The target is thioredoxin from a bacterium of the Patescibacteria group.

Target sequence: MSLAVTSSNFSQEVLEFSGYVLVDFWANWCGPCQMLTPVIEEIEKENKVKVVKVDIDKDSQLAQKYNVNSIPTVLIFKNGQLQKNIIGFHSKQEYLSSISST

Starting binder sequence: SGEEEERQKELGRKFLEEMRRVAEEKGNEKLLELVRMLEEKGDMTLEELINAMAPPLEPEKREEAKKNRDVHQLIAEAYRRFMAEQQ

Co-folded model of the target and the binder:
């Protein structure tokens, strides 16, 4: 059950969070985004990363700020600092490798 | 790498076959057209195939992509069926 985030709570939920946050930029008219959902849910169940979702139809400001020009796009933050920008659909291992460095 | 790439291409072909089955089952001509276009591109890995279906984000094209929401829902259903068959 991933948390929906907009520009109004992004700082609290992502930038001020201590630890890893996976930010999933998506839209409900995006087939590959729908296919990524179960992958992200598996990652969330491992309890090693906080997962949040940004619906680009409800809030375009975050996508603009982080130069998200295609979906799905996943941003990985660690302690409020952007670590990775992962564009497109990828395997679970690709995302996990970005949250296990340290 | 060549062996893994070939396995991923086989998975891509199987997913594309499932997309065709769902499109025929539902009578969805837009999905059938998408399947034909993807078949014409030749063999793709599963990731390449999925990413080839990524919608455009340009403002004027975004509204057109939204009109095809039913197609994207059927693609997601085909993917669920395909994944179930792999397990």
């Amino acid at each position: 059950m991933s948390l929906a985030v907009t520009s109004s709570n992004f700082s609290q939920e992502v930038l001020e969070f201590s630890g890893y946050v996976l930010v999933d930029f998506w839209a409900n008219w995006c087939g590959p985004c729908q296919m990524l959902t179960p992958v992200i849910e598996e990652i969330e169940k491992e309890n090693k990363v906080k997962v949040v979702k940004v619906d680009i139809d409800k809030d375009s400001q975050l996508a603009q700020k982080y130069n998200v020009n295609s979906i799905p796009t996943v941003l990985i933050f660690k302690n409020g600092q952007l670590q990775k920008n992962i564009i497109g659909f990828h395997s679970k291992q690709e995302y996990l490798s970005s949250i296990s460095s340290t | 790498s060549g062996e893994e790439e070939e396995r991923q291409k086989e998975l891509g072909r199987k997913f594309l076959e499932e997309m065709r089955r769902v499109a025929e089952e539902k009578g969805n001509e837009k999905l059938l057209e998408l399947v034909r276009m993807l078949e014409e591109k030749g063999d793709m890995t599963l990731e390449e195939l999925i990413n080839a279906m990524a919608p455009p984000l340009e403002p004027e094209k975004r509204e057109e992509a939204k009109k095809n929401r039913d197609v994207h829902q059927l693609i997601a259903e085909a993917y669920r069926r395909f994944m179930a068959e792999q397990q």

All structures and effects on binding described here come from computer prediction, not from measurement.

Binder Ile50, in helix 3, rests against the target's Pro32, Met35 and Phe89. Compare the Ile50Trp variant with the running best, for now the starting design: which is predicted to bind more tightly?

Result: The running best, by far. The variant yields no reliable bound structure. Tryptophan is hydrophobic too, but its rigid double ring is probably too large for this space.

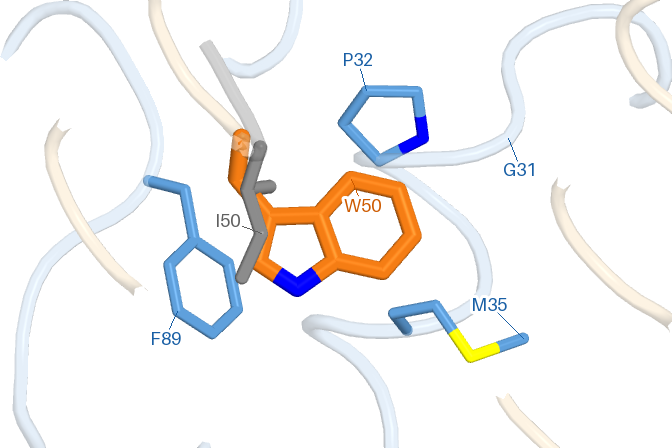
Ile50Trp near target Pro32, Met35 and Phe89, with the old side chain gray, the new one orange and target residues blue. The close-ups each come from a single predicted structure, whose polar contacts are dashed; only those that persist from model to model count as bonds in the text.

Ile50Trp+Ile75Leu pairs that edit with one in binder helix 4, where Ile75 touches target Met35. Is this variant predicted to bind worse than the running best?

Result: Yes, far worse. Again the binder cannot be placed with confidence. Leucine does not compensate for the tryptophan, and its own effect remains unknown.

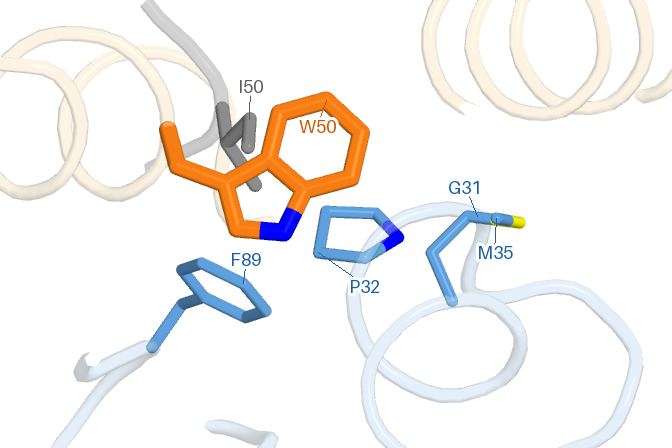
Ile50Trp near target Gly31, Pro32, Met35 and Phe89.

Binder Asn51, in helix 3, lies against target Gly88 and Phe89 and hydrogen-bonds to the Phe89 backbone. Arg69, in helix 4, touches target Asn28. Is Asn51Asp+Arg69Lys likely to strengthen binding?

Result: No, it probably weakens it. Lys69 still reaches Asn28, but Asp51 makes no lasting contact. Aspartate adds a charge and lacks asparagine's hydrogen-bond donor, a plausible cause, though the two edits are not separated.

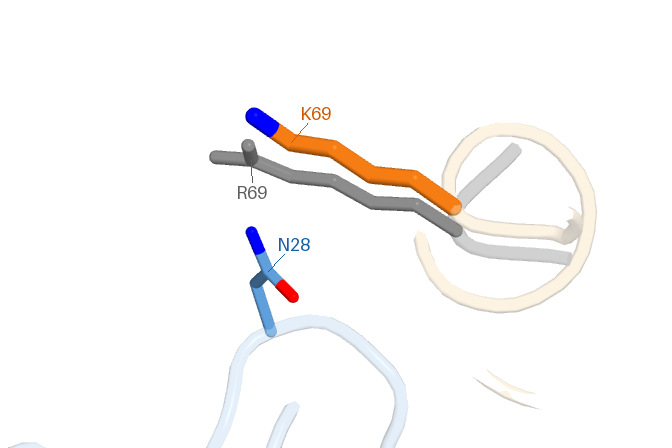
Arg69Lys beside target Asn28, with the old binder overlaid on the new pose.

Asn51Trp puts an aromatic side chain at the same binder position, beside target Gly88 and Phe89. Which should bind more tightly, this variant or the running best?

Result: The running best, by a wide predicted margin. No dependable pose emerges. Both replacements suggest that this close approach to the target backbone suits a small, neutral amide.

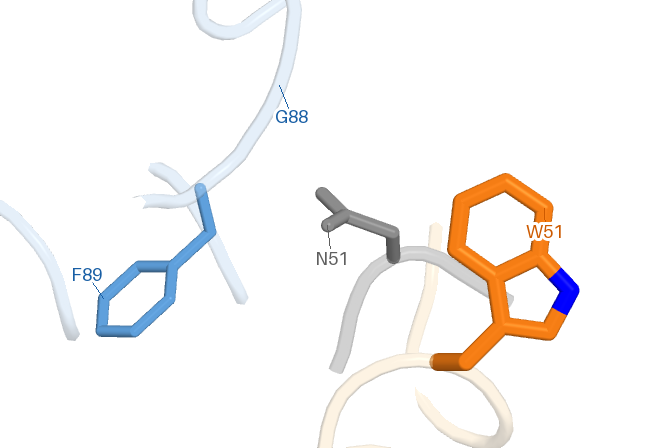
Asn51Trp near target Gly88 and Phe89.

Binder Tyr79, in helix 4, leans on target Met35. Is the Tyr79Arg variant expected to be worse at binding?

Result: Yes, worse. Arginine still touches Met35, but binder Ala76 leaves target Gln34, and binder Glu47 sits near the like charge of target Glu94. An aromatic ring probably covers methionine better than a flexible, charged chain.

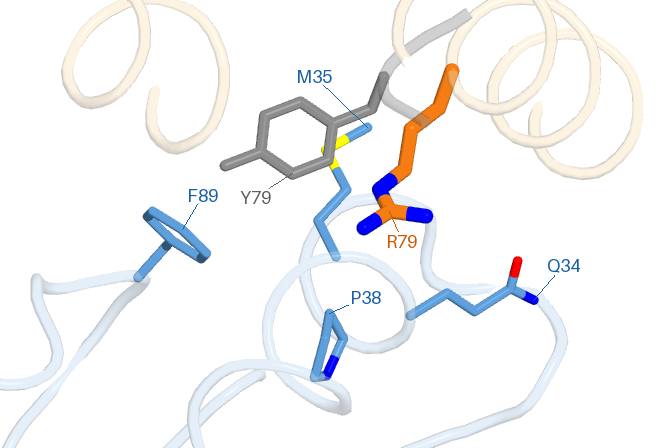
Tyr79Arg near target Gln34, Met35, Pro38 and Phe89.

Binder Lys66, in helix 4, lies along target Trp29 and forms a salt bridge with target Asp57. Is Lys66Thr likely to strengthen binding?

Result: No, weaker binding is predicted. Both contacts disappear, presumably because threonine is too short to reach.

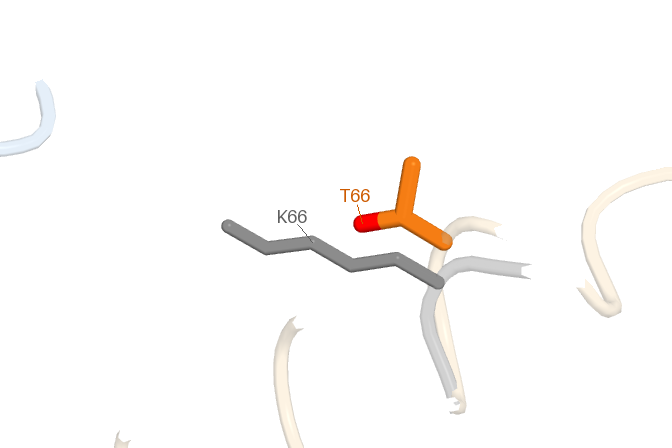
Lys66Thr, with the old binder overlaid on the new pose and no target residue close enough to draw.

Binder Glu47, in helix 3, hydrogen-bonds to the backbone of target Ser91, while Ala54, in the following loop, grazes target Pro32 and Ile71. Does the prediction favor Glu47Gln+Ala54Phe or the running best?

Result: The running best. The binder shifts, with Gln47 bonding to the target's Phe89 backbone and Phe54 meeting Gly31, Pro32 and Met35. Binder Ile50 loses Pro32, and Asn51 loses Phe89. The new ring may displace established contacts, but either edit could contribute.

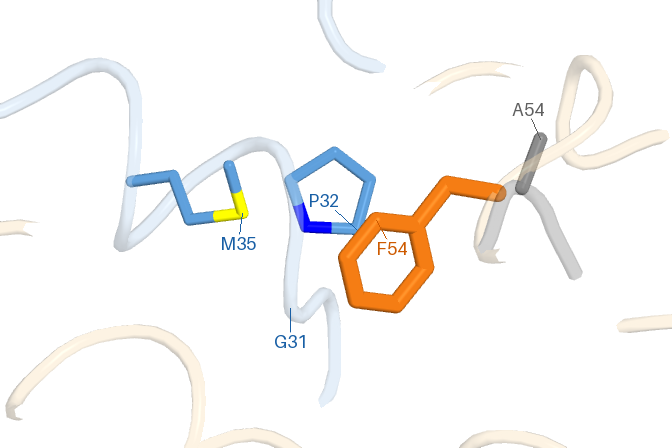
Ala54Phe near target Gly31, Pro32 and Met35, with the old binder overlaid on the new pose.

Ala54Tyr changes only that binder alanine next to target Pro32 and Ile71. Is this variant predicted to bind worse than the running best?

Result: Yes, worse. Tyrosine reaches target Pro32, Pro72 and Gly88, yet binder Ile50 again loses Pro32 and Asn51 its hydrogen bond. A large ring here seems to cost its neighbors more than it adds.

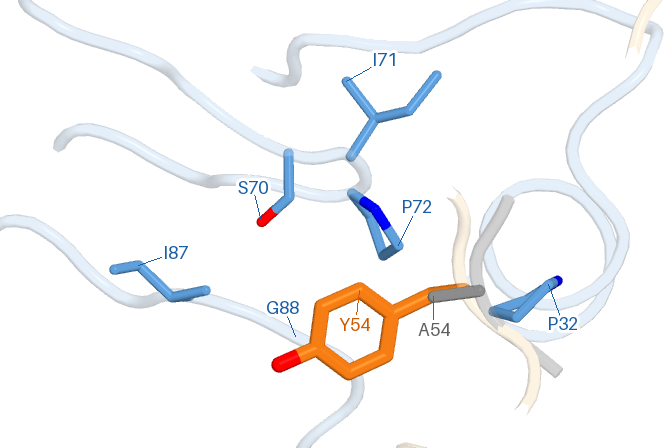
Ala54Tyr near target Pro32, Ile71, Pro72 and Gly88.

Binder Gln73, in helix 4, only brushes target Gln34. Is Gln73Lys likely to strengthen binding?

Result: No, it is probably neutral. Lysine finds no stable partner, and there was little contact to lose.

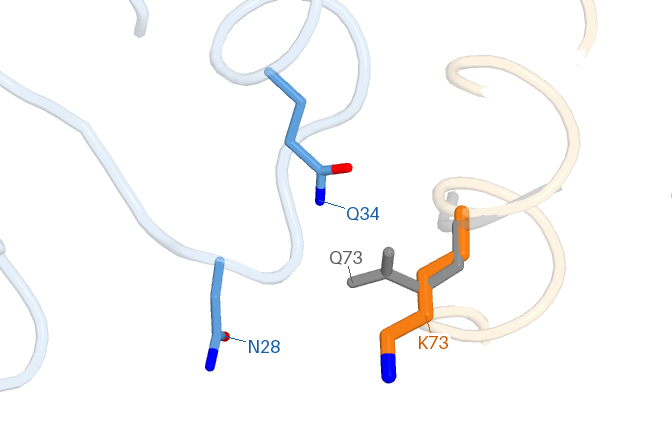
Gln73Lys near target Asn28 and Gln34.

Binder Phe15, in helix 1, sits against target Met35. Compare the Phe15Met variant with the running best: which is modelled to bind more tightly?

Result: Neither; they look equivalent. Met15 makes only a glancing contact with Met35, so the ring's contribution appears modest.

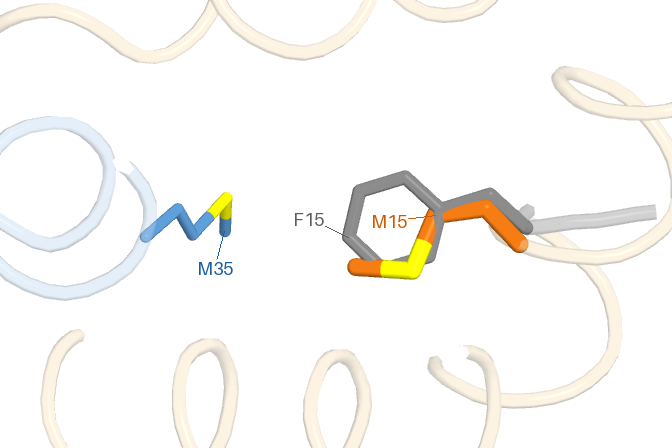
Phe15Met beside target Met35.

Glu47Ile+Arg69Lys replaces the binder glutamate that bonds to the target's Ser91 backbone and the arginine that touches target Asn28. Is this variant expected to bind worse?

Result: No, better, and it becomes the running best. Ile47 settles against target Phe89, and Lys69 against target Trp29. Nonpolar contact with these rings may be worth more than an exposed hydrogen bond. Arg69Lys also appeared in a weaker variant, but neither edit is tested alone, so the credit stays with the pair.

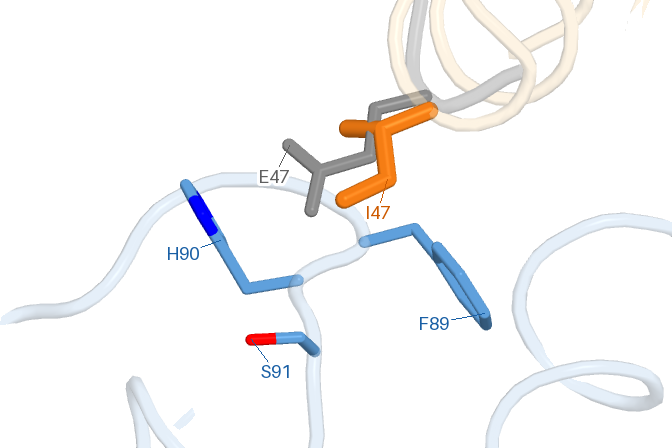
Glu47Ile near target Phe89, His90 and Ser91.

Pro55, in the binder's loop, contacts target Trp29, Cys30 and Ile71. Is Pro55Ile likely to strengthen binding?

Result: Yes, likely, and the edit is carried forward. Ile55 keeps Trp29 and Cys30 and forms a backbone-to-backbone hydrogen bond with Ile71. Binder Leu57 gains a similar bond with target Asn69 and touches target Val68. Proline has no backbone NH and restricts the chain, so replacing it probably lets the two loops pair up.

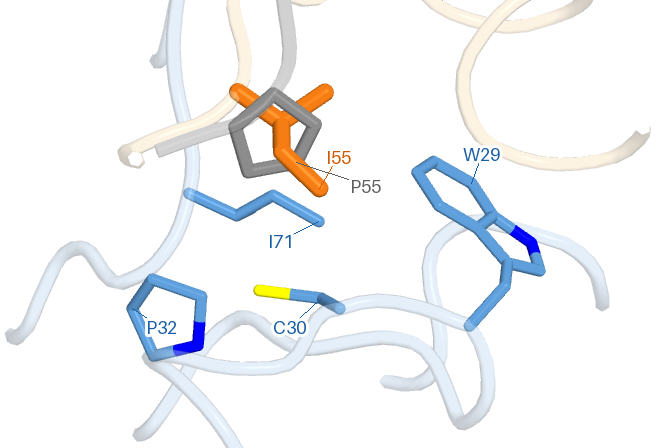
Pro55Ile near target Trp29, Cys30, Pro32 and Ile71.

Binder Arg62, in helix 4, rests on target Trp29 and Ile56. Which is predicted to bind more tightly, the Arg62Tyr variant or the running best?

Result: The variant, which takes over as the running best. Tyr62 retains both contacts, adds target Asp57, and hydrogen-bonds to Trp29 and Asp57. A ring tipped with a hydroxyl seems well matched to this partly nonpolar, partly polar patch.

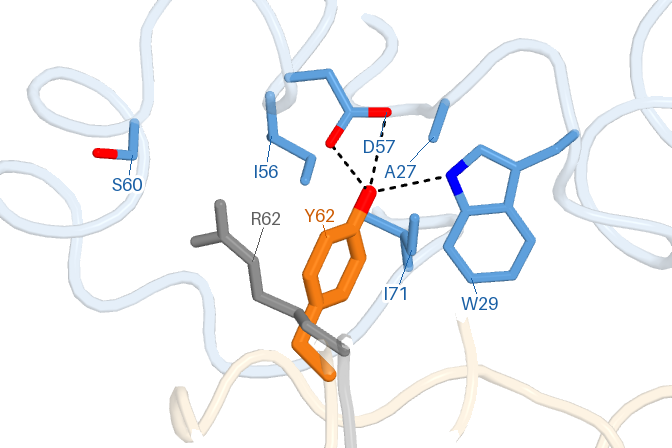
Arg62Tyr near target Trp29, Ile56 and Asp57.

Binder Gln73 now lies just within reach of target Trp29 and Gln34. Is the Gln73Arg variant expected to be worse at binding?

Result: No, they are comparable, and the edit is not kept. Arginine only skims Trp29. As with lysine, the position appears too peripheral to matter much.

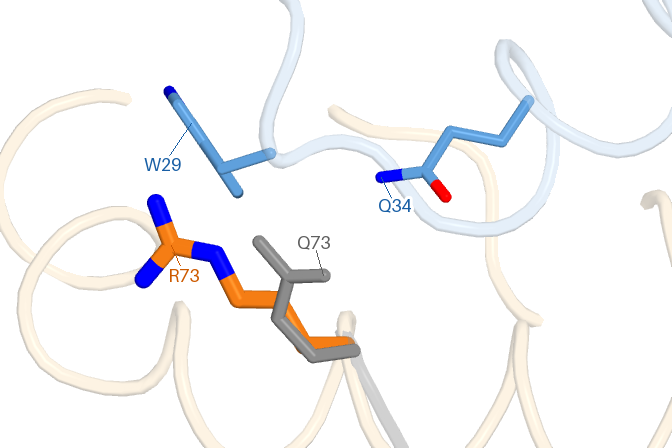
Gln73Arg near target Trp29 and Gln34.

Pro56, in the binder's loop, has only faint contact with target Asn69 and Ser70. Is Pro56Lys likely to strengthen binding?

Result: No, it is predicted to weaken it greatly. Lys56 holds no steady contact, binder Ile55 loses target Trp29 and Cys30, and binder Ile50 loses target Pro32. This proline probably shapes the loop so that its neighbors can engage.

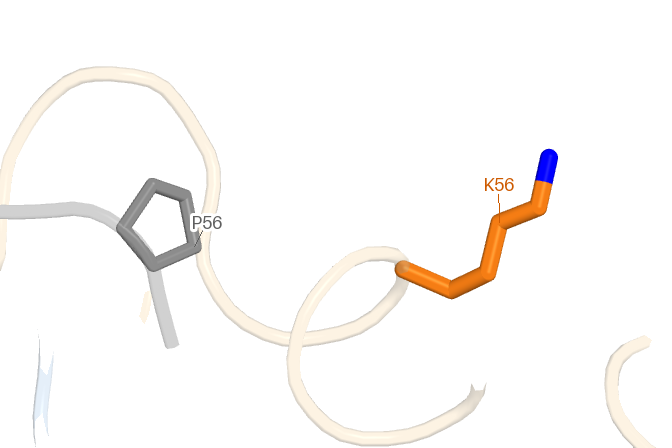
Pro56Lys, with the old binder overlaid on the new pose and no target residue near enough to show.

Binder Lys66 still touches target Trp29 and pairs with target Asp57. Compare the Lys66Tyr variant with the running best: which has the tighter predicted binding?

Result: Neither; they look alike, and lysine stays. Tyrosine gives up the salt bridge but, unlike threonine, keeps Trp29. Reaching that ring may matter more than charge, although threonine was tried in an earlier design.

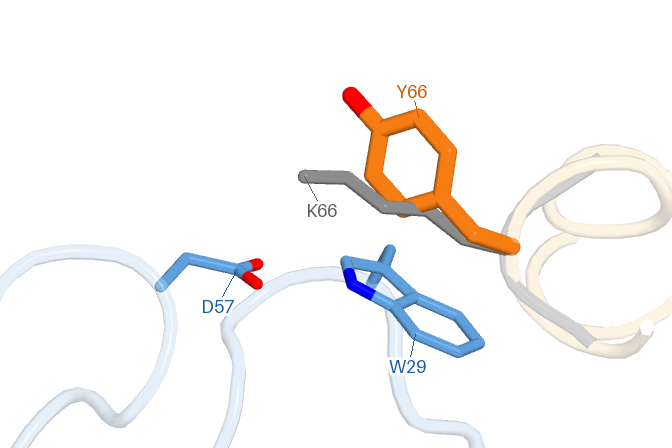
Lys66Tyr near target Trp29 and Asp57.

Phe15Ile+Leu57Val alters the binder's helix 1 contact with target Met35 and the loop leucine that nestles among target Ile56 and Val68 through Ile71. Is this variant predicted to bind worse?

Result: Yes, worse. Ile15 loses Met35, while Val57 keeps its backbone bond to Asn69 but no longer reaches Val68 or Ile71. Since methionine was tolerated at position 15, the shorter valine is the likelier cause, though this is not isolated.

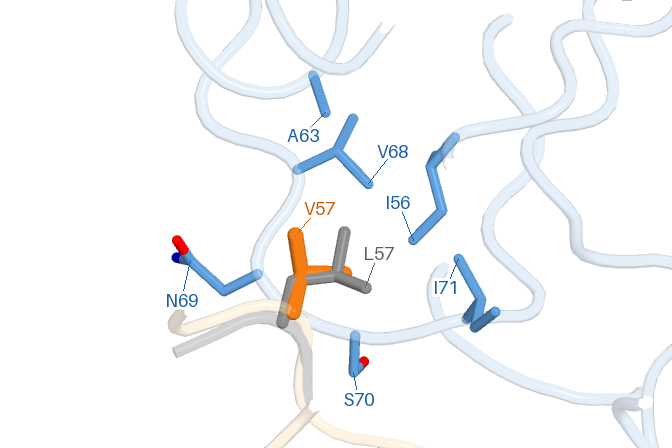
Leu57Val near target Ile56, Val68, Asn69, Ser70 and Ile71.

The best design overall carries Glu47Ile+Pro55Ile+Arg62Tyr+Arg69Lys. It has a confidently modelled interface and is predicted to bind far better than the starting design.

Final binder sequence: SGEEEERQKELGRKFLEEMRRVAEEKGNEKLLELVRMLEEKGDMTLIELINAMAIPLEPEKYEEAKKNKDVHQLIAEAYRRFMAEQQ

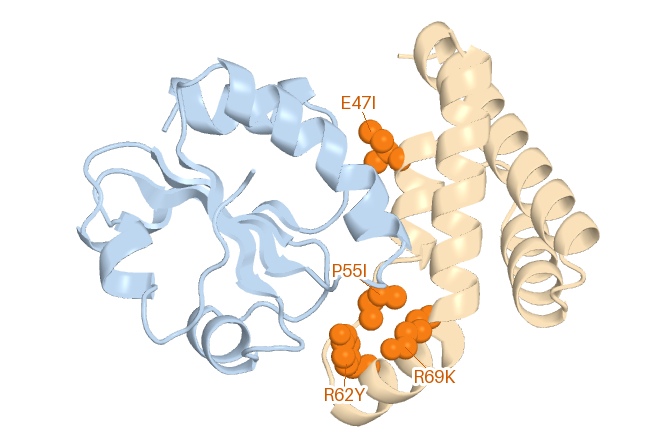
The final complex, with the target pale blue, the binder pale orange and the changed side chains as orange spheres.

For this target, the predictions favor a binder that surrounds Trp29 and covers the nonpolar surface of Pro32, Met35 and Phe89. Around the tryptophan, they favor tyrosine at binder position 62 and a side chain with reach, lysine or tyrosine, at 66. On the nonpolar surface, they favor Ile50 and Tyr79, with Asn51 bonding to the target backbone. Ile47 and Lys69 are supported as a pair. Binder His72 also bonds to the target's Gly31 backbone, but its importance is untested.

In the binder's loop, the predictions favor Ile55 and probably Leu57, which pair with the backbone of target Ile71 and Asn69, with Pro56 kept between them. They count against large rings at binder positions 50, 51 and 54, against arginine at 79 and against a short residue at 66, while extra positive charge at 73 offers no expected gain.